Client: My target is a YdhG-like domain-containing protein from Bacteroidota: MPTNLESFYIQQDEPLRSYFISLRDIILQHDKDITNAWKFNMPFFLYKGKMFCYIWTHKKRQQPFIGFSEGKRMEHPGLTFENRSRIKIMILDAGKELPVNTIKQVLDMAIELVKRDL

My starting minibinder is: NEFEELLEEFNPDKKVQEFRDEVANDTDDSPELYEKFYKLFKSVAKENGYDFDDEDIKDMVAEFFFRLQSQ

Backbone model:
């Protein structure tokens, strides 16, 4: 029986399913200390046990996004608050190639903040 | 903004303290804890005149959880 985390990835319709799987792999491969876990009915990513981002589908755009917990402390043209006060999101487009270099830049920023707070 | 206002309501709210204790003991998979947070956040939002949908509540739960782990 698949776990809830596994179910999140395999139950998506294409193109989101392949996109989320690729996105997960990019995040996990960015640093050996990153893990993926099912917390509060959402797929979170943790650095050395500290949650720092999650992935989900943007309701209005129907597109994937990454939400960064320390967004208030991050400045990048790919990040927006929308109606949030701390979390910033990077909205992606499942119909296009993953912007791997941009994602890696933002992951570096997020991980440095987690390291500083540890 | 709306998230910050609701989080201020939660942080002084005595009802949230029990969820804080449960989060501290969290494992990788806790649908029961999610349902408690979801119901609490939705109830507080409605008391303050907001009718947020599931995505809004998930964002608020995520932000609340991140605040708890930073303590």
């Amino acid at each position: 029986m698949p776990t809830n985390l596994e179910s999140f990835y395999i139950q998506q319709d294409e193109p989101l399913r392949s996109y989320f799987i690729s996105l997960r792999d990019i995040i996990l491969q960015h640093d050996k200390d990153i893990t993926n876990a099912w917390k509060f009915n959402m797929p979170f990513f943790l650095y050395k046990g500290k949650m720092f981002c999650y992935i989900w589908t943007h309701k209005k755009r129907q597109q994937p996004f990454i939400g960064f917990s320390e967004g208030k402390r991050m400045e990048h043209p790919g990040l927006t608050f929308e109606n949030r006060s701390r979390i910033k999101i990077m909205i992606l487009d499942a119909g296009k190639e993953l912007p791997v270099n941009t994602i890696k830049q933002v992951l570096d920023m997020a991980i440095e903040l987690v390291k500083r707070d540890l | 903004n709306e998230f910050e206002e609701l989080l201020e309501e939660f942080n002084p709210d005595k009802k949230v303290q029990e969820f804080r204790d449960e989060v501290a003991n969290d494992t990788d998979d806790s649908p029961e804890l999610y349902e408690k947070f979801y119901k609490l956040f939705k109830s507080v939002a409605k008391e303050n005149g907001y009718d947020f949908d599931d995505e809004d509540i998930k964002d608020m739960v995520a932000e609340f959880f991140f605040r708890l782990q930073s303590q």

Consultant: All structures and outcomes here are computed predictions, untested by experiment.

Client: Is the Val61→Tyr variant predicted to bind more strongly?

Consultant: No, it appears to bind more weakly. This swaps a small side chain in the binder's fourth helix for a bulky ring. Neither version docks reliably, so contacts cannot explain the loss.

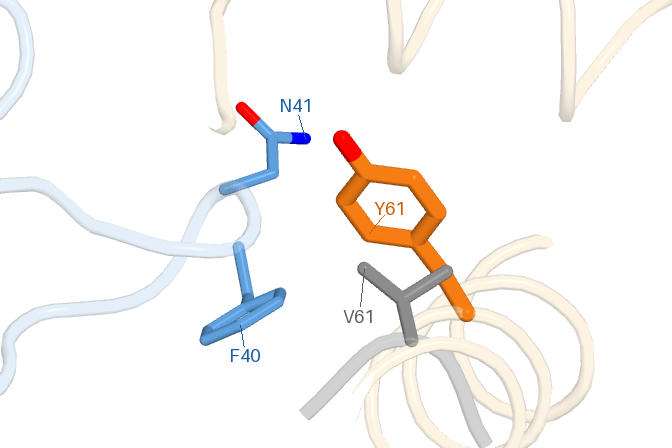
Val61→Tyr near target Phe40 and Asn41, with the old side chain gray, the new one orange and target residues blue. Only one of the repeated predictions is pictured each time, with dashes for its possible hydrogen bonds; the discussion ignores those that don't recur across predictions.

Client: Does predicted binding rise after Phe37→Arg?

Consultant: No, it falls. An aromatic ring in the third helix becomes a positive charge, but with placement uncertain before and after, the cause is unclear.

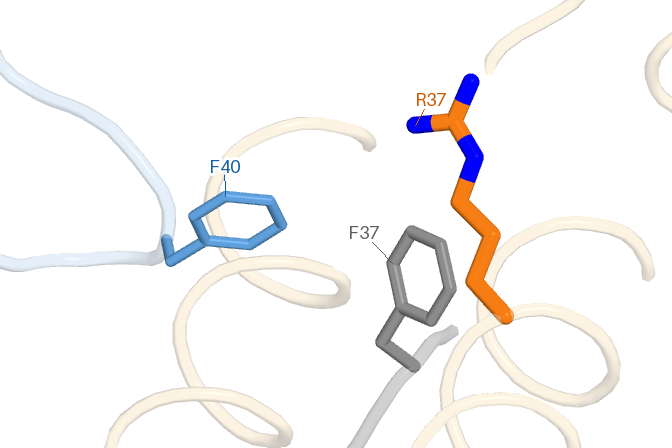
Phe37→Arg near target Phe40.

Client: What does Tyr34→Phe do to modelled affinity?

Consultant: It reduces it. The change removes a hydroxyl from the third helix, though there is no trustworthy pose to show what that group does.

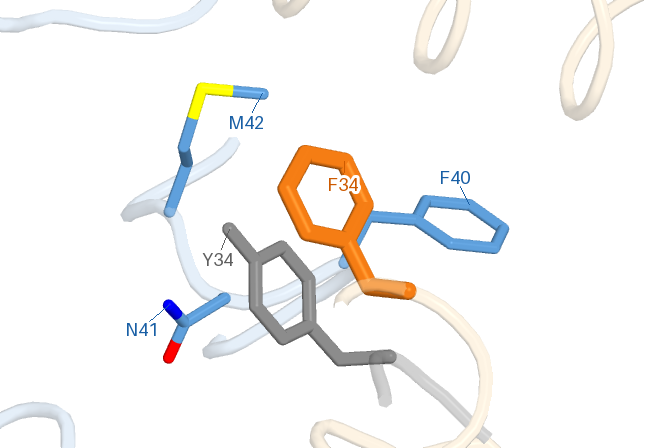
Tyr34→Phe near target Phe40, Asn41 and Met42.

Client: Does Asp28→Glu outperform the best design so far?

Consultant: It is predicted to underperform. This loop residue keeps its charge and gains a carbon, and the binder still finds no definite position.

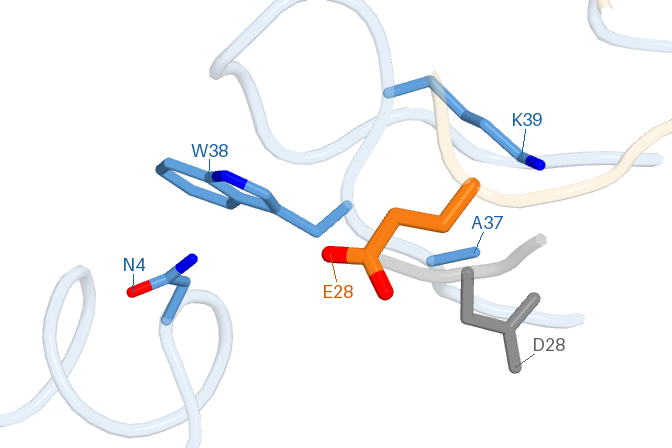
Asp28→Glu near target Ala37, Trp38 and Lys39.

Client: Would Val23→Ala with Lys58→Glu give me a better binder?

Consultant: No, a roughly equivalent one by prediction. Trimming a side chain in the second helix and reversing a charge in the fourth leaves docking unresolved, so we keep the starting design.

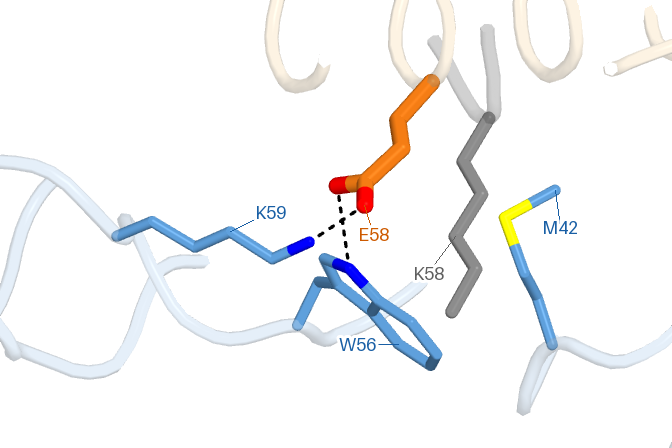
Lys58→Glu near target Met42, Trp56 and Lys59.

Client: Is binding worse or better with Asp53→Asn and Asp59→Tyr?

Consultant: Worse, in the model. Two negative charges go, one from a loop and one from the fourth helix. No reliable contacts emerge, and their effects cannot be separated.

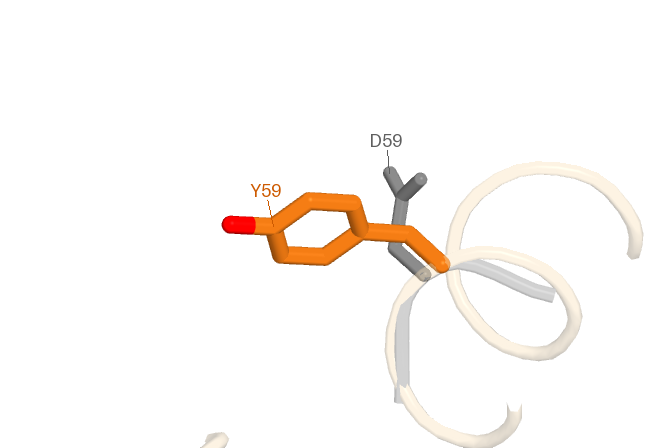
Asp59→Tyr, with the old binder overlaid on the new pose and no target residue close enough to draw.

Client: Is Thr27→Glu expected to bind more strongly?

Consultant: Yes, it appears to, and we carry it forward. The binder now docks convincingly, with the backbone of this loop residue hydrogen-bonding to target Lys39. That bond does not use the new side chain, but its negative charge may help draw the loop toward the lysine.

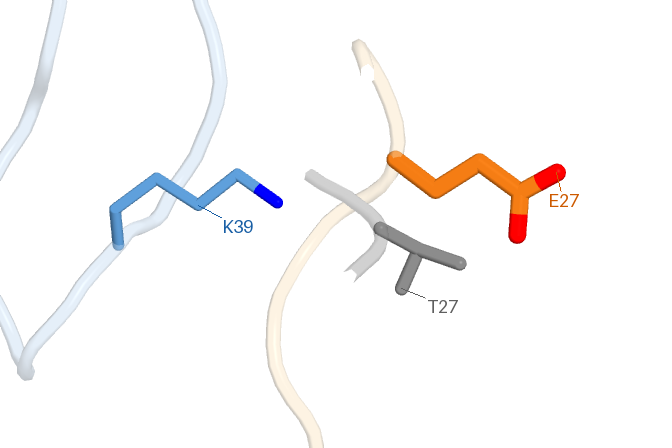
Thr27→Glu near target Lys39, with the old binder overlaid on the new pose.

Client: Does computed binding rise after Glu63→Asp?

Consultant: No, it falls sharply. From the fourth helix, Glu63 rests against target Arg84, Arg86 and Ile87, and hydrogen-bonds to Ser85 and the backbone from Ser85 to Ile87. With aspartate, the pose becomes unreliable. The charge is unchanged, so reaching this target loop probably takes glutamate's extra carbon.

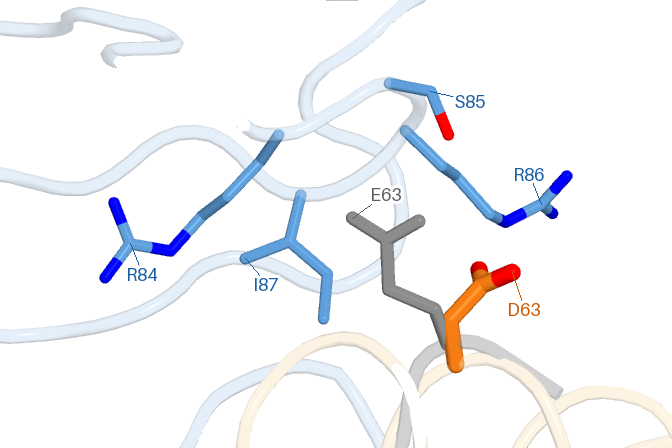
Glu63→Asp beside target Arg84, Ser85, Arg86 and Ile87.

Client: What does Arg67→Glu do to affinity?

Consultant: It reduces predicted affinity. Arg67, a turn further along that helix, only grazes target Ser85 and Arg86, yet glutamate leaves the docking uncertain. Such light contact does not readily explain the loss.

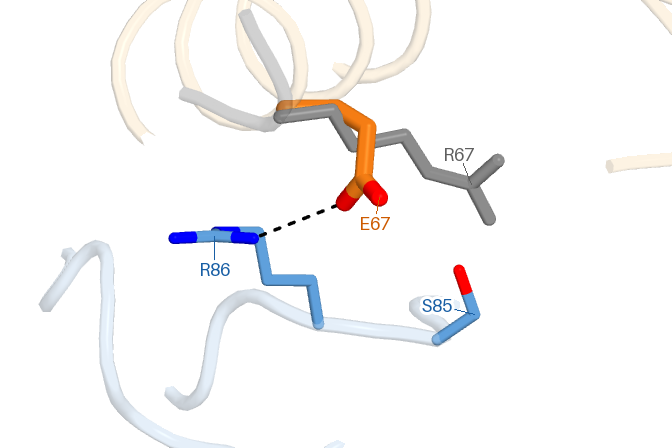
Arg67→Glu near target Ser85 and Arg86.

Client: Does Glu4→Leu beat the best design so far?

Consultant: It does in the prediction, so it stays. Glu4, in the first helix, touches and hydrogen-bonds to target Ser85, while leucine makes no lasting target contact. The benefit may be indirect, since leucine favors helices and could steady the binder's fold.

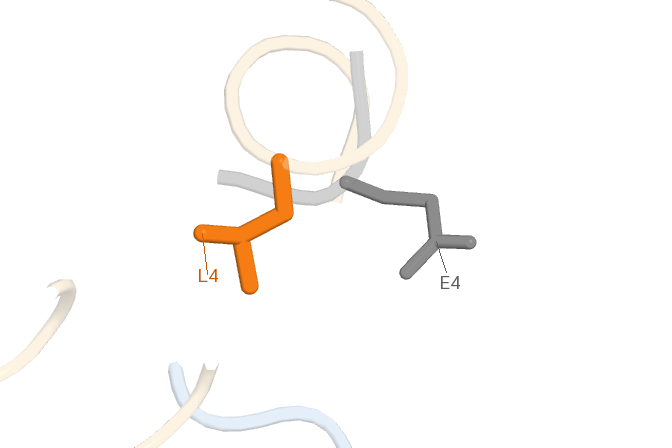
Glu4→Leu, with the old binder overlaid on the new pose and no target residue within drawing range.

Client: Would Asp59→Glu with Arg67→Glu give me a better binder?

Consultant: No, the model expects a worse one. Position 59 keeps its salt bridge to target Arg84, but position 67 trades what is now a hydrogen bond to target Ser85 for a glancing touch. The binder shifts, gaining contact with target Met1 and Met42 while its Val23 and Asn25 release target Lys39. Arg67→Glu also hurts alone, making it the likelier cause.

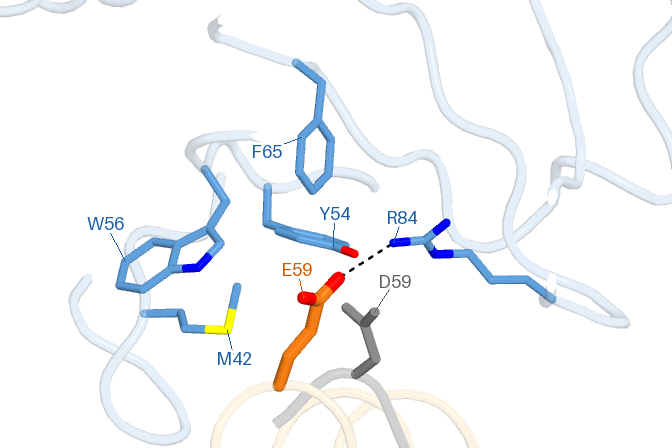
Asp59→Glu near target Tyr54, Trp56 and Arg84.

Client: Is binding worse or better with Lys58→Asn and Arg67→Glu?

Consultant: Far worse, as predicted, with no dependable pose left. Lys58 lies against target Met42 and Trp56, and Arg67 bonds to target Ser85. Lysine's long carbon chain suits those greasy neighbors in a way short, polar asparagine probably cannot, though either change could contribute.

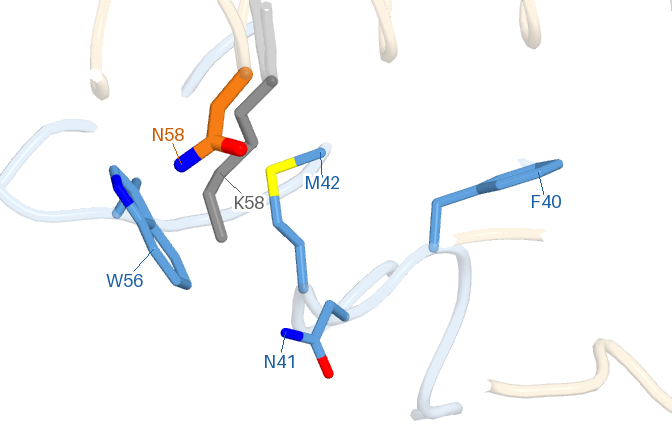
Lys58→Asn near target Phe40, Met42 and Trp56.

Client: Is the variant with Asn25→Asp and Phe37→Lys predicted to bind more strongly?

Consultant: Yes, and both changes are kept. Loop position 25 retains its backbone bond to target Lys39 and loses its other hydrogen bond there, but adds a complementary charge. Lys37 leans on target Phe40, whereas Phe37 has no consistent contact. Binder Tyr38 and Ile57 also close in on that ring as Val23 leaves it. Neither change is isolated, and arginine's result in the starting design warns against simply crediting a positive charge at 37.

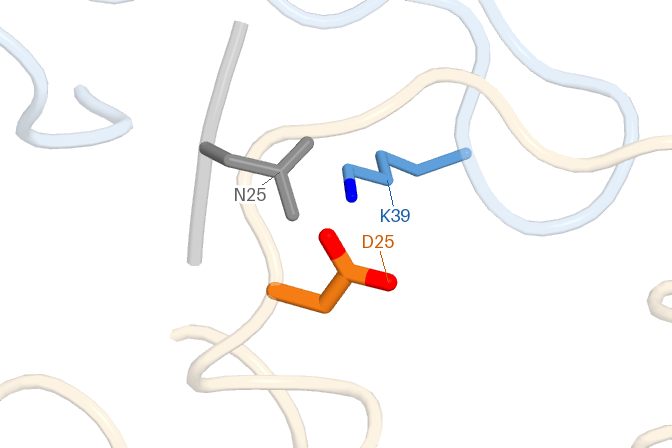
Asn25→Asp near target Lys39, with the old binder overlaid on the new pose.

Client: Does binding rise after Asp59→Glu with Phe65→Tyr?

Consultant: Yes, predicted binding rises greatly, and we adopt both. Glu59 keeps the salt bridge to target Arg84 and now nestles against it too. In the same helix, the ring at 65 stays on target Phe44 and Met51 but exchanges Phe40 for Lys39, a more polar neighbor that may suit tyrosine's hydroxyl. Binder Asp26 gains a backbone bond to that lysine, and Asp28 meets target Ala37. Since Asp59→Glu also appears in a losing pair, credit belongs only to this combination.

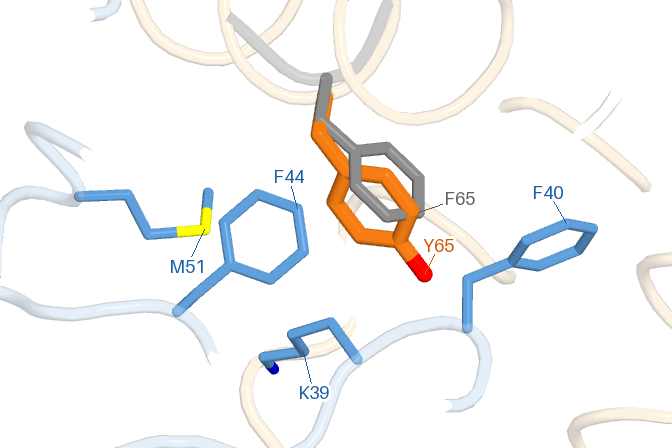
Phe65→Tyr beside target Lys39, Phe40, Phe44 and Met51.

Client: What do Asp26→Asn and Glu59→Pro do to affinity?

Consultant: They reduce modelled affinity drastically, and the docking becomes uncertain. Asp26 bonds through its backbone to target Lys39, and asparagine removes its charge. Proline cannot form Glu59's salt bridge to target Arg84 and tends to disrupt helices. I suspect it more, but this step cannot separate them.

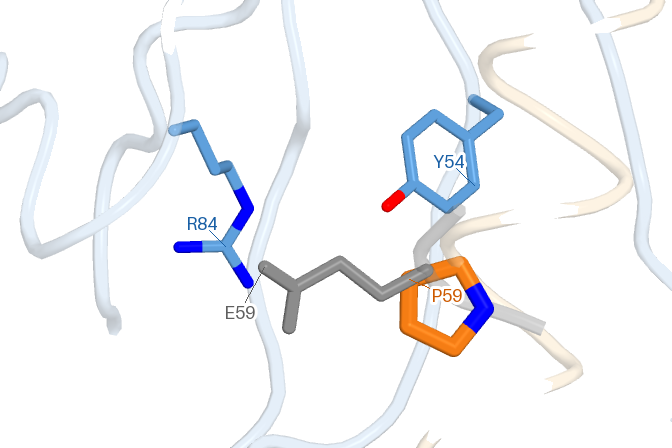
Glu59→Pro near target Tyr54 and Arg84, with the variant overlaid on the earlier pose.

Client: Does Phe3→Trp with Lys58→Asn outperform the best design so far?

Consultant: It is predicted to underperform badly. Lys58 bonds to the backbone of target Phe40 and packs against Phe40, Met42 and Trp56, while asparagine keeps only Met42. The pose shifts, bringing the first helix's Trp3 onto target Phe40, where Phe3 has no steady contact. Binder Glu2 takes target Lys39, and loop residues 25 to 27 lose their bonds to it. Both steps containing Asn58 fare very poorly, which suggests length matters there, though neither isolates it.

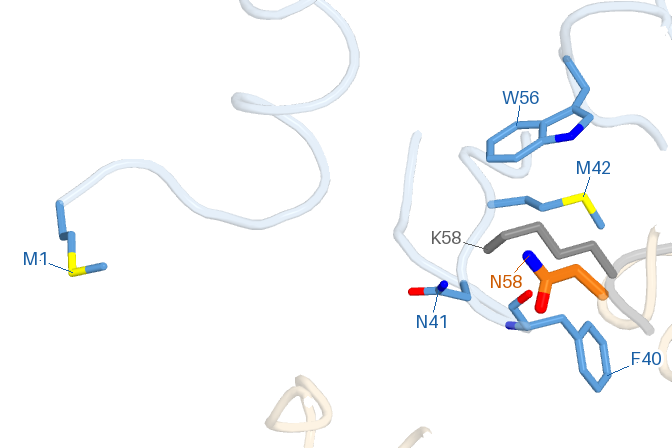
Lys58→Asn near target Phe40, Asn41, Met42 and Trp56.

Client: Which design is best overall?

Consultant: The one combining Glu4→Leu, Asn25→Asp, Thr27→Glu, Phe37→Lys, Asp59→Glu and Phe65→Tyr. It is predicted to bind far better than the start, with a confidently modelled interface: NEFLELLEEFNPDKKVQEFRDEVADDEDDSPELYEKKYKLFKSVAKENGYDFDDEDIKEMVAEFYFRLQSQ

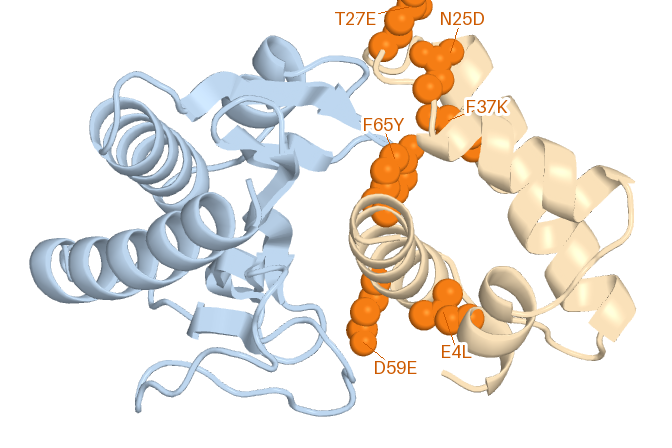
The final complex, with the target pale blue, the binder pale orange and side chains that differ from the start as orange spheres.

Client: What does this target want from a binder?

Consultant: The predictions favor an acidic loop at binder positions 25 to 29, offering backbone hydrogen bonds to target Trp38 and Lys39. They favor rings or carbon-rich side chains around target Phe40, supplied by binder Tyr34, Lys37, Tyr38, Ile57 and Val61.

The binder's fourth helix carries most of the rest. Long Lys58 spans target Phe40, Met42 and Trp56, and an acid at 59 pairs with target Arg84. Glu63 reaches the target's Ser85 to Ile87 loop, with Arg67 also bonding to Ser85. Aromatic Tyr65 and Phe66 cover target Phe44 and Met51, with Phe66 extending to Tyr54 and Ile87, although position 66 is never varied.

The clearest things to avoid are shortening Glu63 and reversing the charge of Arg67. On evidence from paired changes only, the predictions also argue against asparagine at 58 and proline at 59.